Designing a minibinder for a bacterial ASCH domain-containing protein

Target sequence: MILGFNKQFKEPILNGSKIHTIRADKNNRWKKGNKIHFATGVRTKDYSQFKFGECKSVQYLRIDYPKCEITGQPIHAPTVQIDNQYITSEEIQELALKDGFKNKADFFKWFKDDFEGVLIHWTNFKY

Starting binder sequence: NEEDEEAVEALFASFERMLEEVRKDGDEEDMIDLIIAAFFAIRREAEEHGASSSLVVRFKAVLIEYAVEFAETRGVDDEFLEEILEYL

Backbone model:
């Protein structure tokens, strides 16, 4: 299957600092053994595959931005779960770096709302 | 020439292997992504090699056949084909 990336992630993928991606997967189509065609410019004239790989594993990922039901105001910092286990602030920083972000602050600028999906791993690394 | 057409044909064969992967394991968005990618890549490759326009027309027709077969097999709605045809 094709995985499209913003071009900022191409070099981190090629140099090995980005080792997974986070995607919505409502149809649960990602599994171990799926071929990965890494590309930029998907659905454009500039389509370009830059890497080939294979899904090694999939982990469930959830991000929650808790809000007060009465006021609508944030209660606390967003939480992250991997395979239904809450991860620490230090572990969120590791996740952000391995997903090709500079730090967890930049990760949350990208994932700025509640999110549910999967970590797609193309290395043997797992959380 | 024959070498130019072979390059385009080899590229299309690699996309056909990907089309079989998506037919088996992908969803409609994966198929849209792939058909559009194959079309633009084939057209670009043919232009770079000076391959005949009839080869590109033939491969476009094959891509449309993949889309129609996928739609029939998976029971996807008319918006799937409409979106693909918008790019092609």
């Amino acid at each position: 299957m094709i995985l499209g990336f913003n071009k900022q992630f191409k070099e981190p993928i090629l140099n090995g600092s980005k080792i997974h991606t986070i995607r919505a997967d409502k149809n649960n189509r990602w599994k171990k053994g799926n071929k990965i065609h890494f590309a930029t410019g998907v659905r454009t004239k500039d389509y370009s595959q830059f890497k080939f790989g294979e899904c090694k594993s999939v982990q469930y990922l959830r991000i929650d931005y808790p809000k007060c039901e009465i006021t609508g105001q944030p209660i606390h910092a967003p939480t992250v779960q991997i395979d239904n286990q809450y991860i620490t602030s230090e572990e969120i920083q590791e996740l952000a770096l391995k997903d090709g972000f500079k730090n967890k602050a930049d990760f949350f600028k990208w994932f700025k709302d509640d999110f549910e999906g999967v970590l797609i791993h193309w290395t043997n690394f797992k959380y | 020439n024959e070498e130019d057409e072979e390059a385009v044909e080899a590229l299309f064969a690699s996309f056909e292997r990907m089309l079989e992967e998506v037919r088996k394991d992908g969803d409609e968005e994966d198929m849209i992504d792939l058909i559009i990618a194959a079309f633009f890549a084939i057209r670009r490759e043919a232009e770079e090699h000076g391959a005949s326009s009839s080869l590109v027309v033939r491969f476009k027709a094959v891509l449309i056949e993949y889309a129609v077969e996928f739609a029939e097999t998976r029971g996807v709605d008319d918006e799937f084909l409409e979106e693909i045809l918008e790019y092609l």

All structures and binding effects here are predicted by computer, not measured in a laboratory.

1. The first mutant carries I35V and I36V in helix 2, where I36 rests against target R43 and I35 makes no lasting contact. Would this be a step backward? Result: no, a predicted step forward, and both mutations are kept. V36 still meets target R43, while the binder's own R43 now lies near the similarly charged target K45. These contacts do not explain the gain.

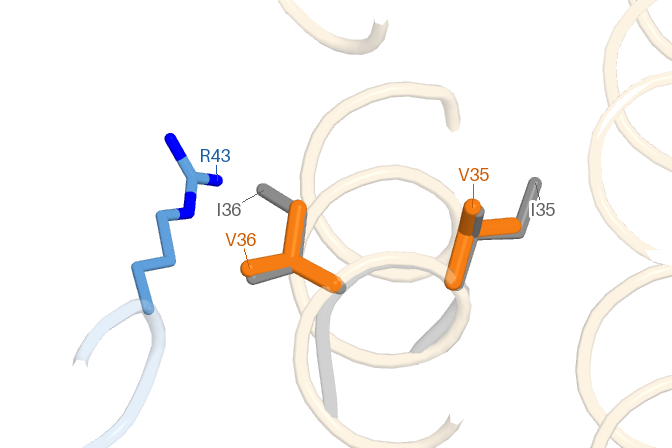
I36V and I35V beside target R43, with old side chains gray, new ones orange and target residues blue. Throughout, dashed lines are the polar contacts of just the one model drawn; only those that persist from model to model count as bonds in the text.

2. Loop residue D27 hydrogen-bonds to target N27, and both it and D30 form salt bridges with target R29. D30 also touches target M1, and I32 touches target R43. Is D27S with D30N and I32Y a gain, a loss or neutral? Result: a large predicted loss. No reliable binding arrangement emerges. Removing both negative partners of target R29 is a plausible cause, though the bulky tyrosine may contribute.

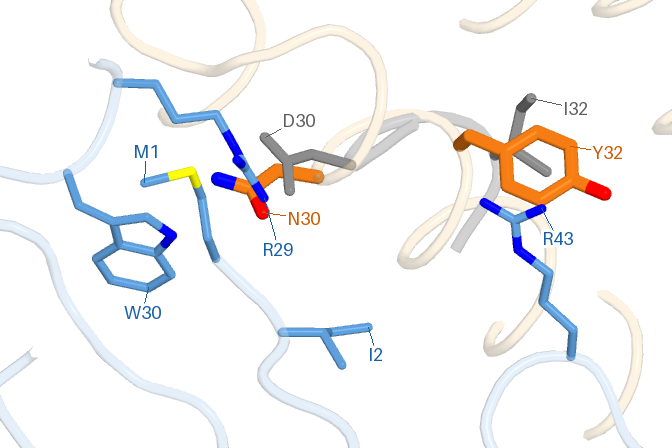
I32Y and D30N overlaid on the earlier pose, with target M1, R29 and R43.

3. In helix 1, F15 lies against target Y47, and in helix 2, binder R43 sits near target K45. What is the net effect of F15N and R43G? Result: a large net loss in predicted binding. Neither new residue holds a contact, and binder V22 leaves target M1, although binder Y87 gains a hydrogen bond to target R43. Lost aromatic packing, or a helix loosened by glycine, probably outweighs any relief from charge repulsion.

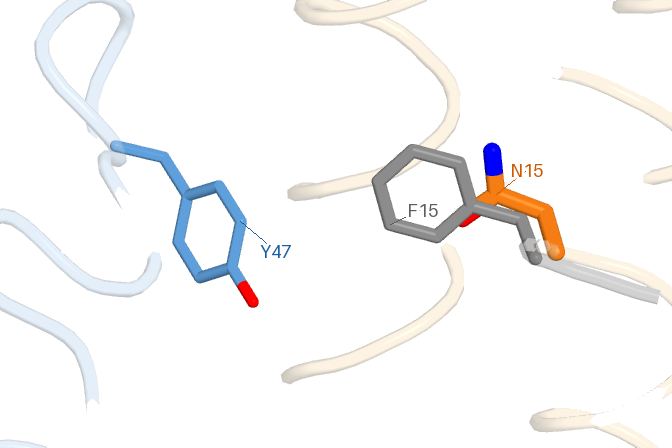
F15N beside target Y47.

4. Also in helix 1, M18 nestles against target I2 and H37, while E21 touches target K35 and hydrogen-bonds to H37. After M18H and E21K, does the binder attach better? Result: no, it is predicted to attach far less well. Its placement becomes uncertain. Histidine may fit poorly where flexible, nonpolar methionine sat, and lysine could repel target K35.

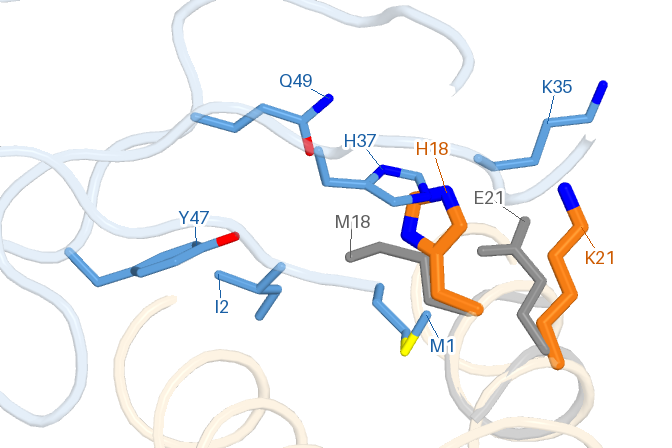
M18H and E21K overlaid on the earlier pose, with target I2, K35 and H37.

5. In the best design so far, D25 only grazes target M1, R29, K31 and N34, whereas D27 engages target N27 and R29. Do D25E and D27S reduce affinity? Result: yes, they reduce predicted affinity. The longer E25 makes a salt bridge with target K31 and a hydrogen bond with N34, but S27 hardly reaches its partners, and binder E21 loses its bond to target H37. The bonds given up seem to matter more than those gained.

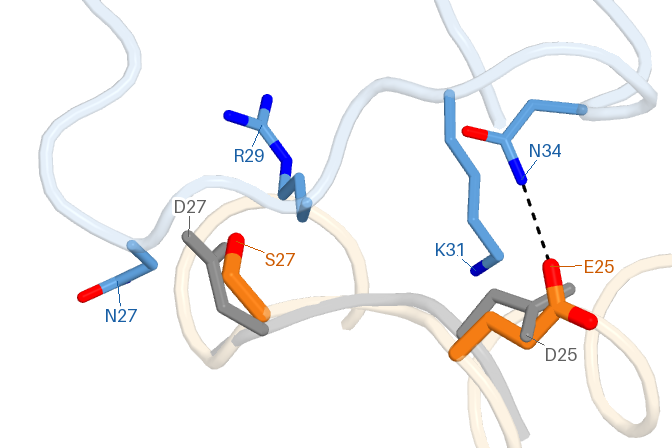
D25E and D27S among target N27, R29, K31 and N34.

6. In helix 2, D33 touches target V42 and forms a salt bridge with target R43, and L34 contacts target I2. Which way does binding move with D33E and L34I? Result: downward, in the prediction. Packing against target V42 and I2 survives, but the salt bridge goes, as does binder E29's backbone hydrogen bond with target R43. Charge alone seems insufficient, since glutamate may be too long here.

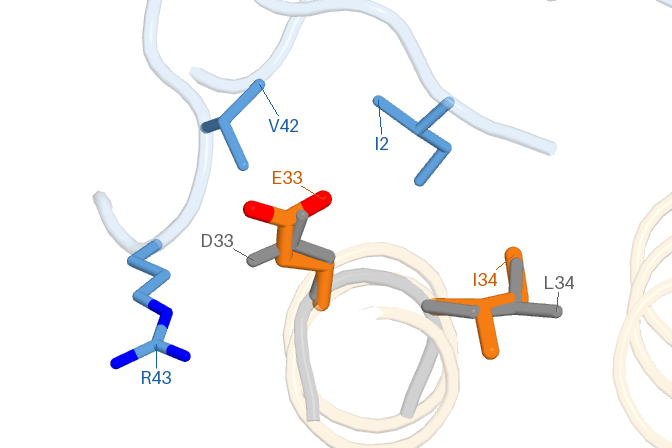
D33E and L34I with target I2, V42 and R43.

7. Binder F15 and A37 both touch target Y47. Would F15W and A37V set the binder back? Result: yes, predicted binding worsens sharply. V37 reaches target I2 as well as Y47, but W15 finds no stable contact, and binder D27 loses its hydrogen bond to target N27. The larger side chains may crowd a snug site.

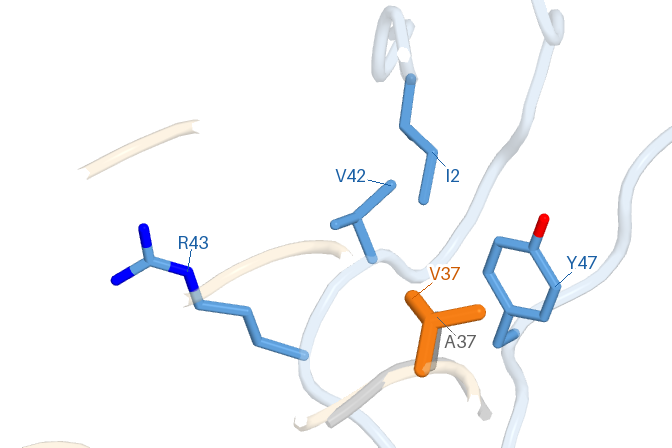
A37V with target I2, V42, R43 and Y47.

8. Alongside F15 and A37 at target Y47, binder R44 hydrogen-bonds to the backbone of target K45 and Y47. Do F15R, A37P and R44Y amount to a gain, a loss or neither? Result: a heavy predicted loss. The model cannot place this mutant with confidence. Proline probably distorts helix 2, and all three residues engaging target Y47 change at once.

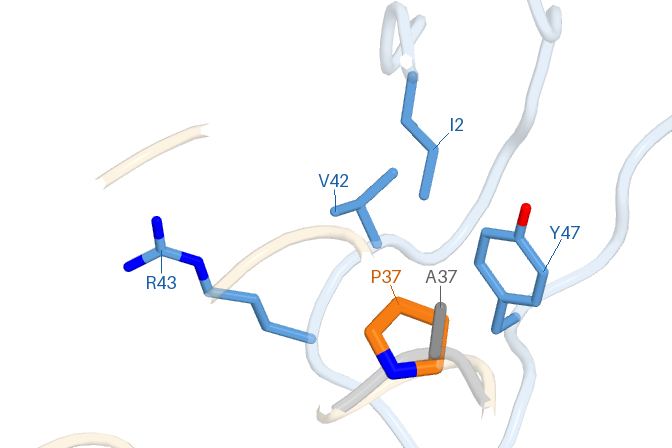
A37P overlaid on the earlier pose, with target I2, V42, R43 and Y47.

9. Binder E21 meets target K35 and H37, and binder L34 meets target I2. What is the overall effect of E21A and L34D? Result: a large net loss in computed binding. A21 holds neither partner, while D34 stays against target I2. Losing a hydrogen bond and pressing a charge against a nonpolar side chain are both likely costs.

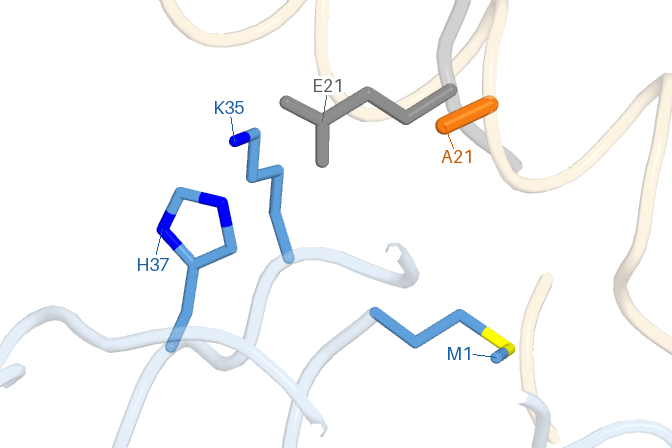
E21A with target M1, K35 and H37.

10. Binder D25 brushes the target around K31 and N34, binder R43 lies near target K45, and Y87 in helix 4 leans on target R43. Does the binder hold on better with D25E, R43W and Y87D? Result: no, its predicted hold is much weaker. E25 hydrogen-bonds to target N34, but W43 and D87 make no lasting contact, and binder F15 leaves target Y47. Losing two aromatic contacts may explain the drop.

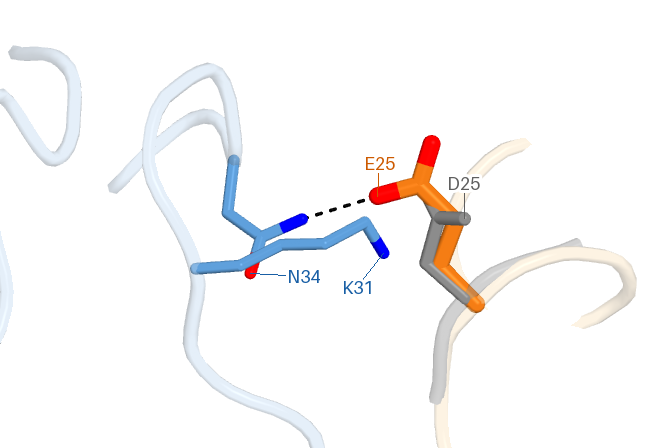
D25E with target K31 and N34.

11. Binder E29 holds target R43 through a salt bridge and a backbone hydrogen bond, binder Y87 rests on that same arginine, and binder R44 bonds to the target's backbone. Do E29Y, R44Y and Y87W lower affinity? Result: yes, predicted affinity falls steeply. The binder shifts, with Y29 turning to target N27 and R29, and M18 trading target I2 and H37 for Y47. Y44 touches target K45 without the backbone bonds, and W87 stays on target R43. The lost polar bonds may have been anchoring the binder.

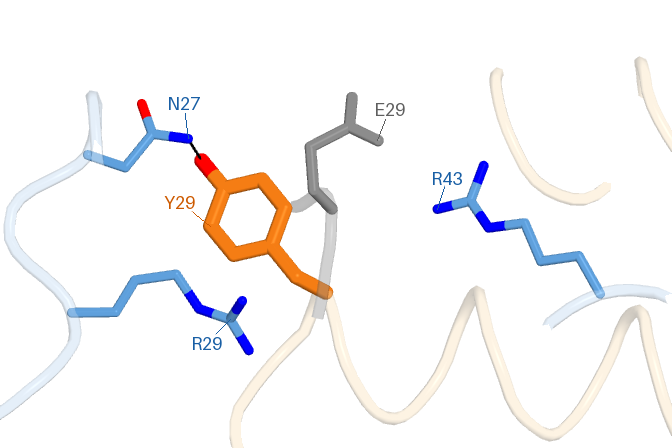
E29Y with target N27, R29 and R43.

12. Binder V36 touches target R43, and E83 in helix 4 forms a salt bridge with it. In which direction do V36Y and E83Y take binding? Result: far downward, by prediction. Y36 keeps contact, but Y83 only skims the arginine and binder Y87 loses it. The salt bridge is gone, and the added rings may compete for space.

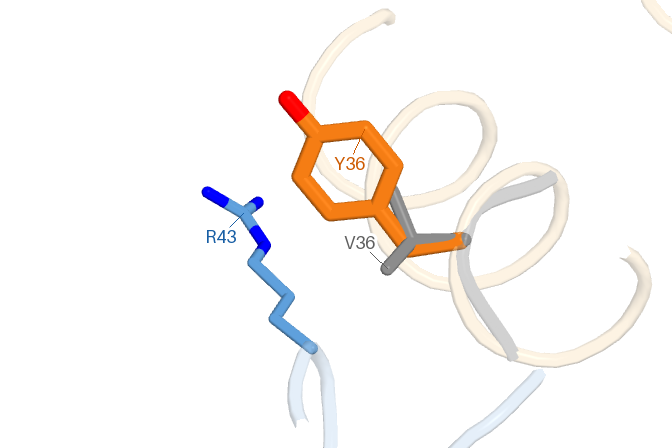
V36Y beside target R43.

13. Binder D30 contacts target M1 and R29, A37 contacts target Y47, and R44 bonds to the target's backbone. Would D30S, A37Y and R44L be a setback? Result: yes, predicted binding worsens greatly. No dependable pose is found. Serine cannot form the salt bridge, leucine's side chain cannot hydrogen-bond, and tyrosine may overfill alanine's space.

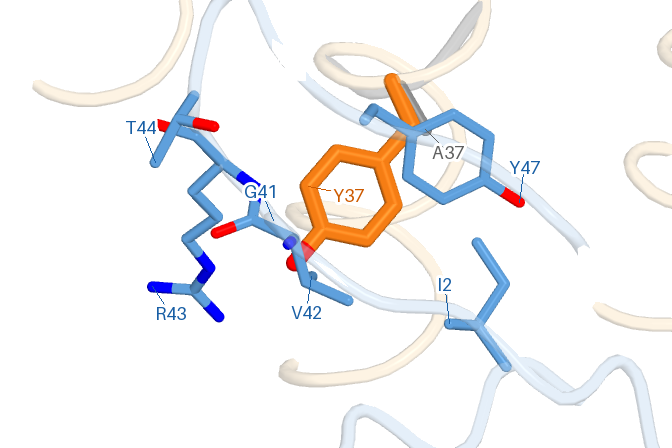
A37Y overlaid on the earlier pose, with target I2, V42, R43 and Y47.

14. Binder L34 touches target I2, F40 lies against target T44 and K45, and loop residue D77 has no regular target contact. Is L34A with F40Y and D77G a gain, a loss or neutral? Result: a predicted gain, and this mutant becomes the best design so far. A34 only brushes target I2, Y40 keeps both partners, and G77 remains out of contact. Tyrosine may suit these polar neighbors, but the contacts give no clear explanation and no single mutation can be credited.

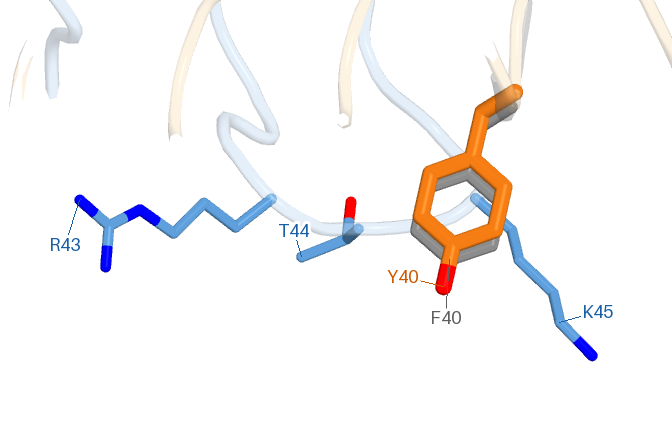
F40Y with target R43, T44 and K45.

15. In the best design so far, D25 now forms a salt bridge with target K31 and a hydrogen bond with N34, while A37 still touches target Y47. What is the net effect of D25H and A37G? Result: a net loss in predicted binding. H25 keeps neither bond, and G37 scarcely reaches the tyrosine. Both the acidic group and alanine's methyl may have been contributing.

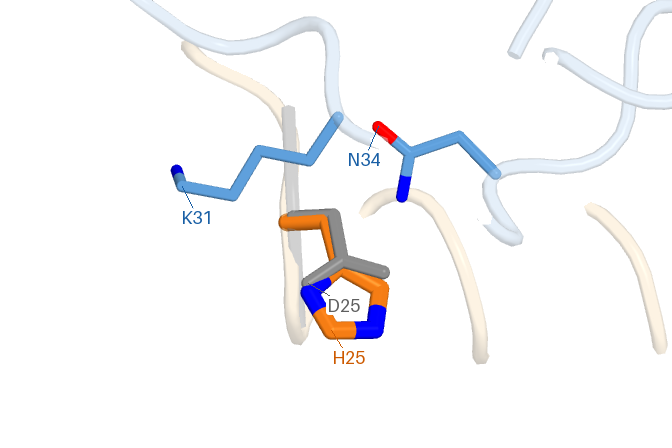
D25H with target K31 and N34.

16. This mutant combines D25H and A37G, which face target K31, N34 and Y47, with E65A in helix 3, where the glutamate has no lasting target contact. Does it attach better than the best design so far? Result: no, it is expected to attach less well. The same contacts fade, and A65, also out of contact, does not make up for them.

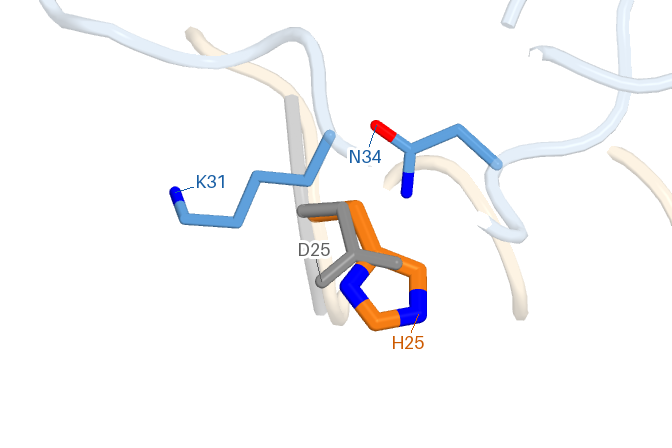
D25H beside target K31 and N34.

17. Neither E3 in helix 1 nor A41 in helix 2 keeps contact with the target. Do E3S and A41T reduce affinity? Result: no, predicted affinity stays about the same, and the mutations are not kept. S3 remains out of contact and T41 just grazes target Y47, probably too lightly to matter.

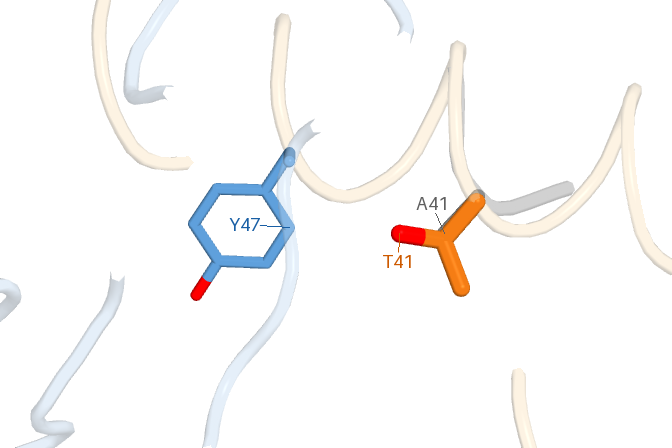
A41T beside target Y47.

18. Here D25H and A37G, again facing target K31, N34 and Y47, come with T73D in helix 3, where the threonine holds no target contact. Which way does binding go? Result: downward, as predicted binding deteriorates. D73 finds no partner, and H25 and G37 make only glancing contacts. The shared pair of mutations is the likely cause.

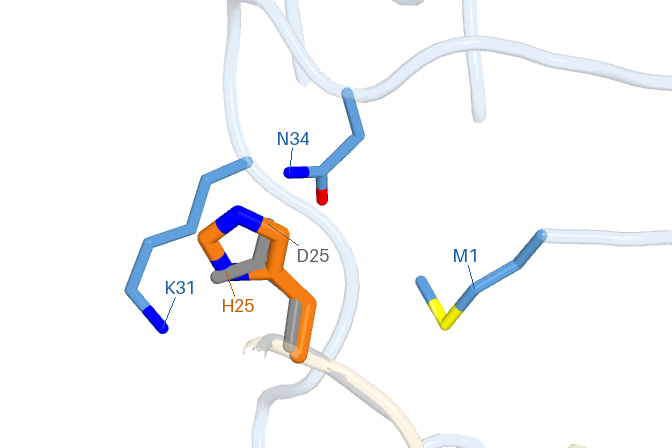
D25H with target M1, K31 and N34.

The best design overall is mutant 14, which carries L34A, I35V, I36V, F40Y and D77G. It has a confidently modelled interface and is predicted to bind better than the starting design.

Final binder sequence: NEEDEEAVEALFASFERMLEEVRKDGDEEDMIDAVVAAFYAIRREAEEHGASSSLVVRFKAVLIEYAVEFAETRGVGDEFLEEILEYL

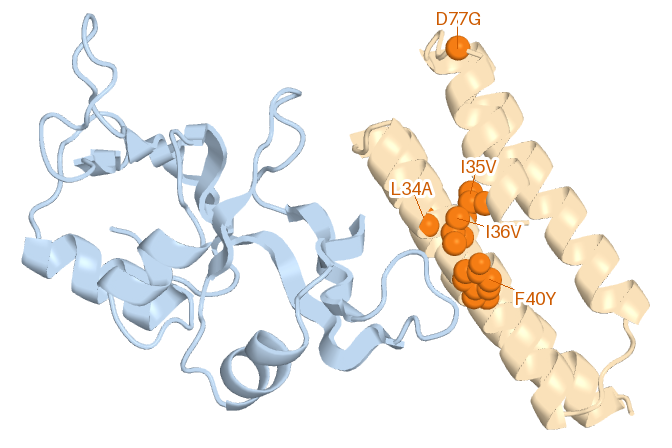
The final complex, with the target pale blue, the binder pale orange and the side chains that differ from the start as orange spheres.

Because every mutant combines mutations, preferences at single positions are inferences. The predictions favor acidic side chains facing the target's basic ones: binder D27 and D30 at target R29, binder E29, D33 and E83 at target R43, binder D25 at target K31, and binder E21 at target K35 and H37. They also favor keeping binder R44 to bond with the target's backbone.

For packing, they favor binder F15 and the small A37 against target Y47, binder M18 and V22 against target I2 and M1, and binder I32, V36 and Y87 around target R43. Binder position 40 takes an aromatic ring against target T44 and K45, and alanine suffices at position 34.

The predictions argue against removing those acidic groups, lengthening binder D33, placing a charge against target I2, or adding bulk at binder positions 15, 36 and 37. At position 37, proline and glycine also look best avoided.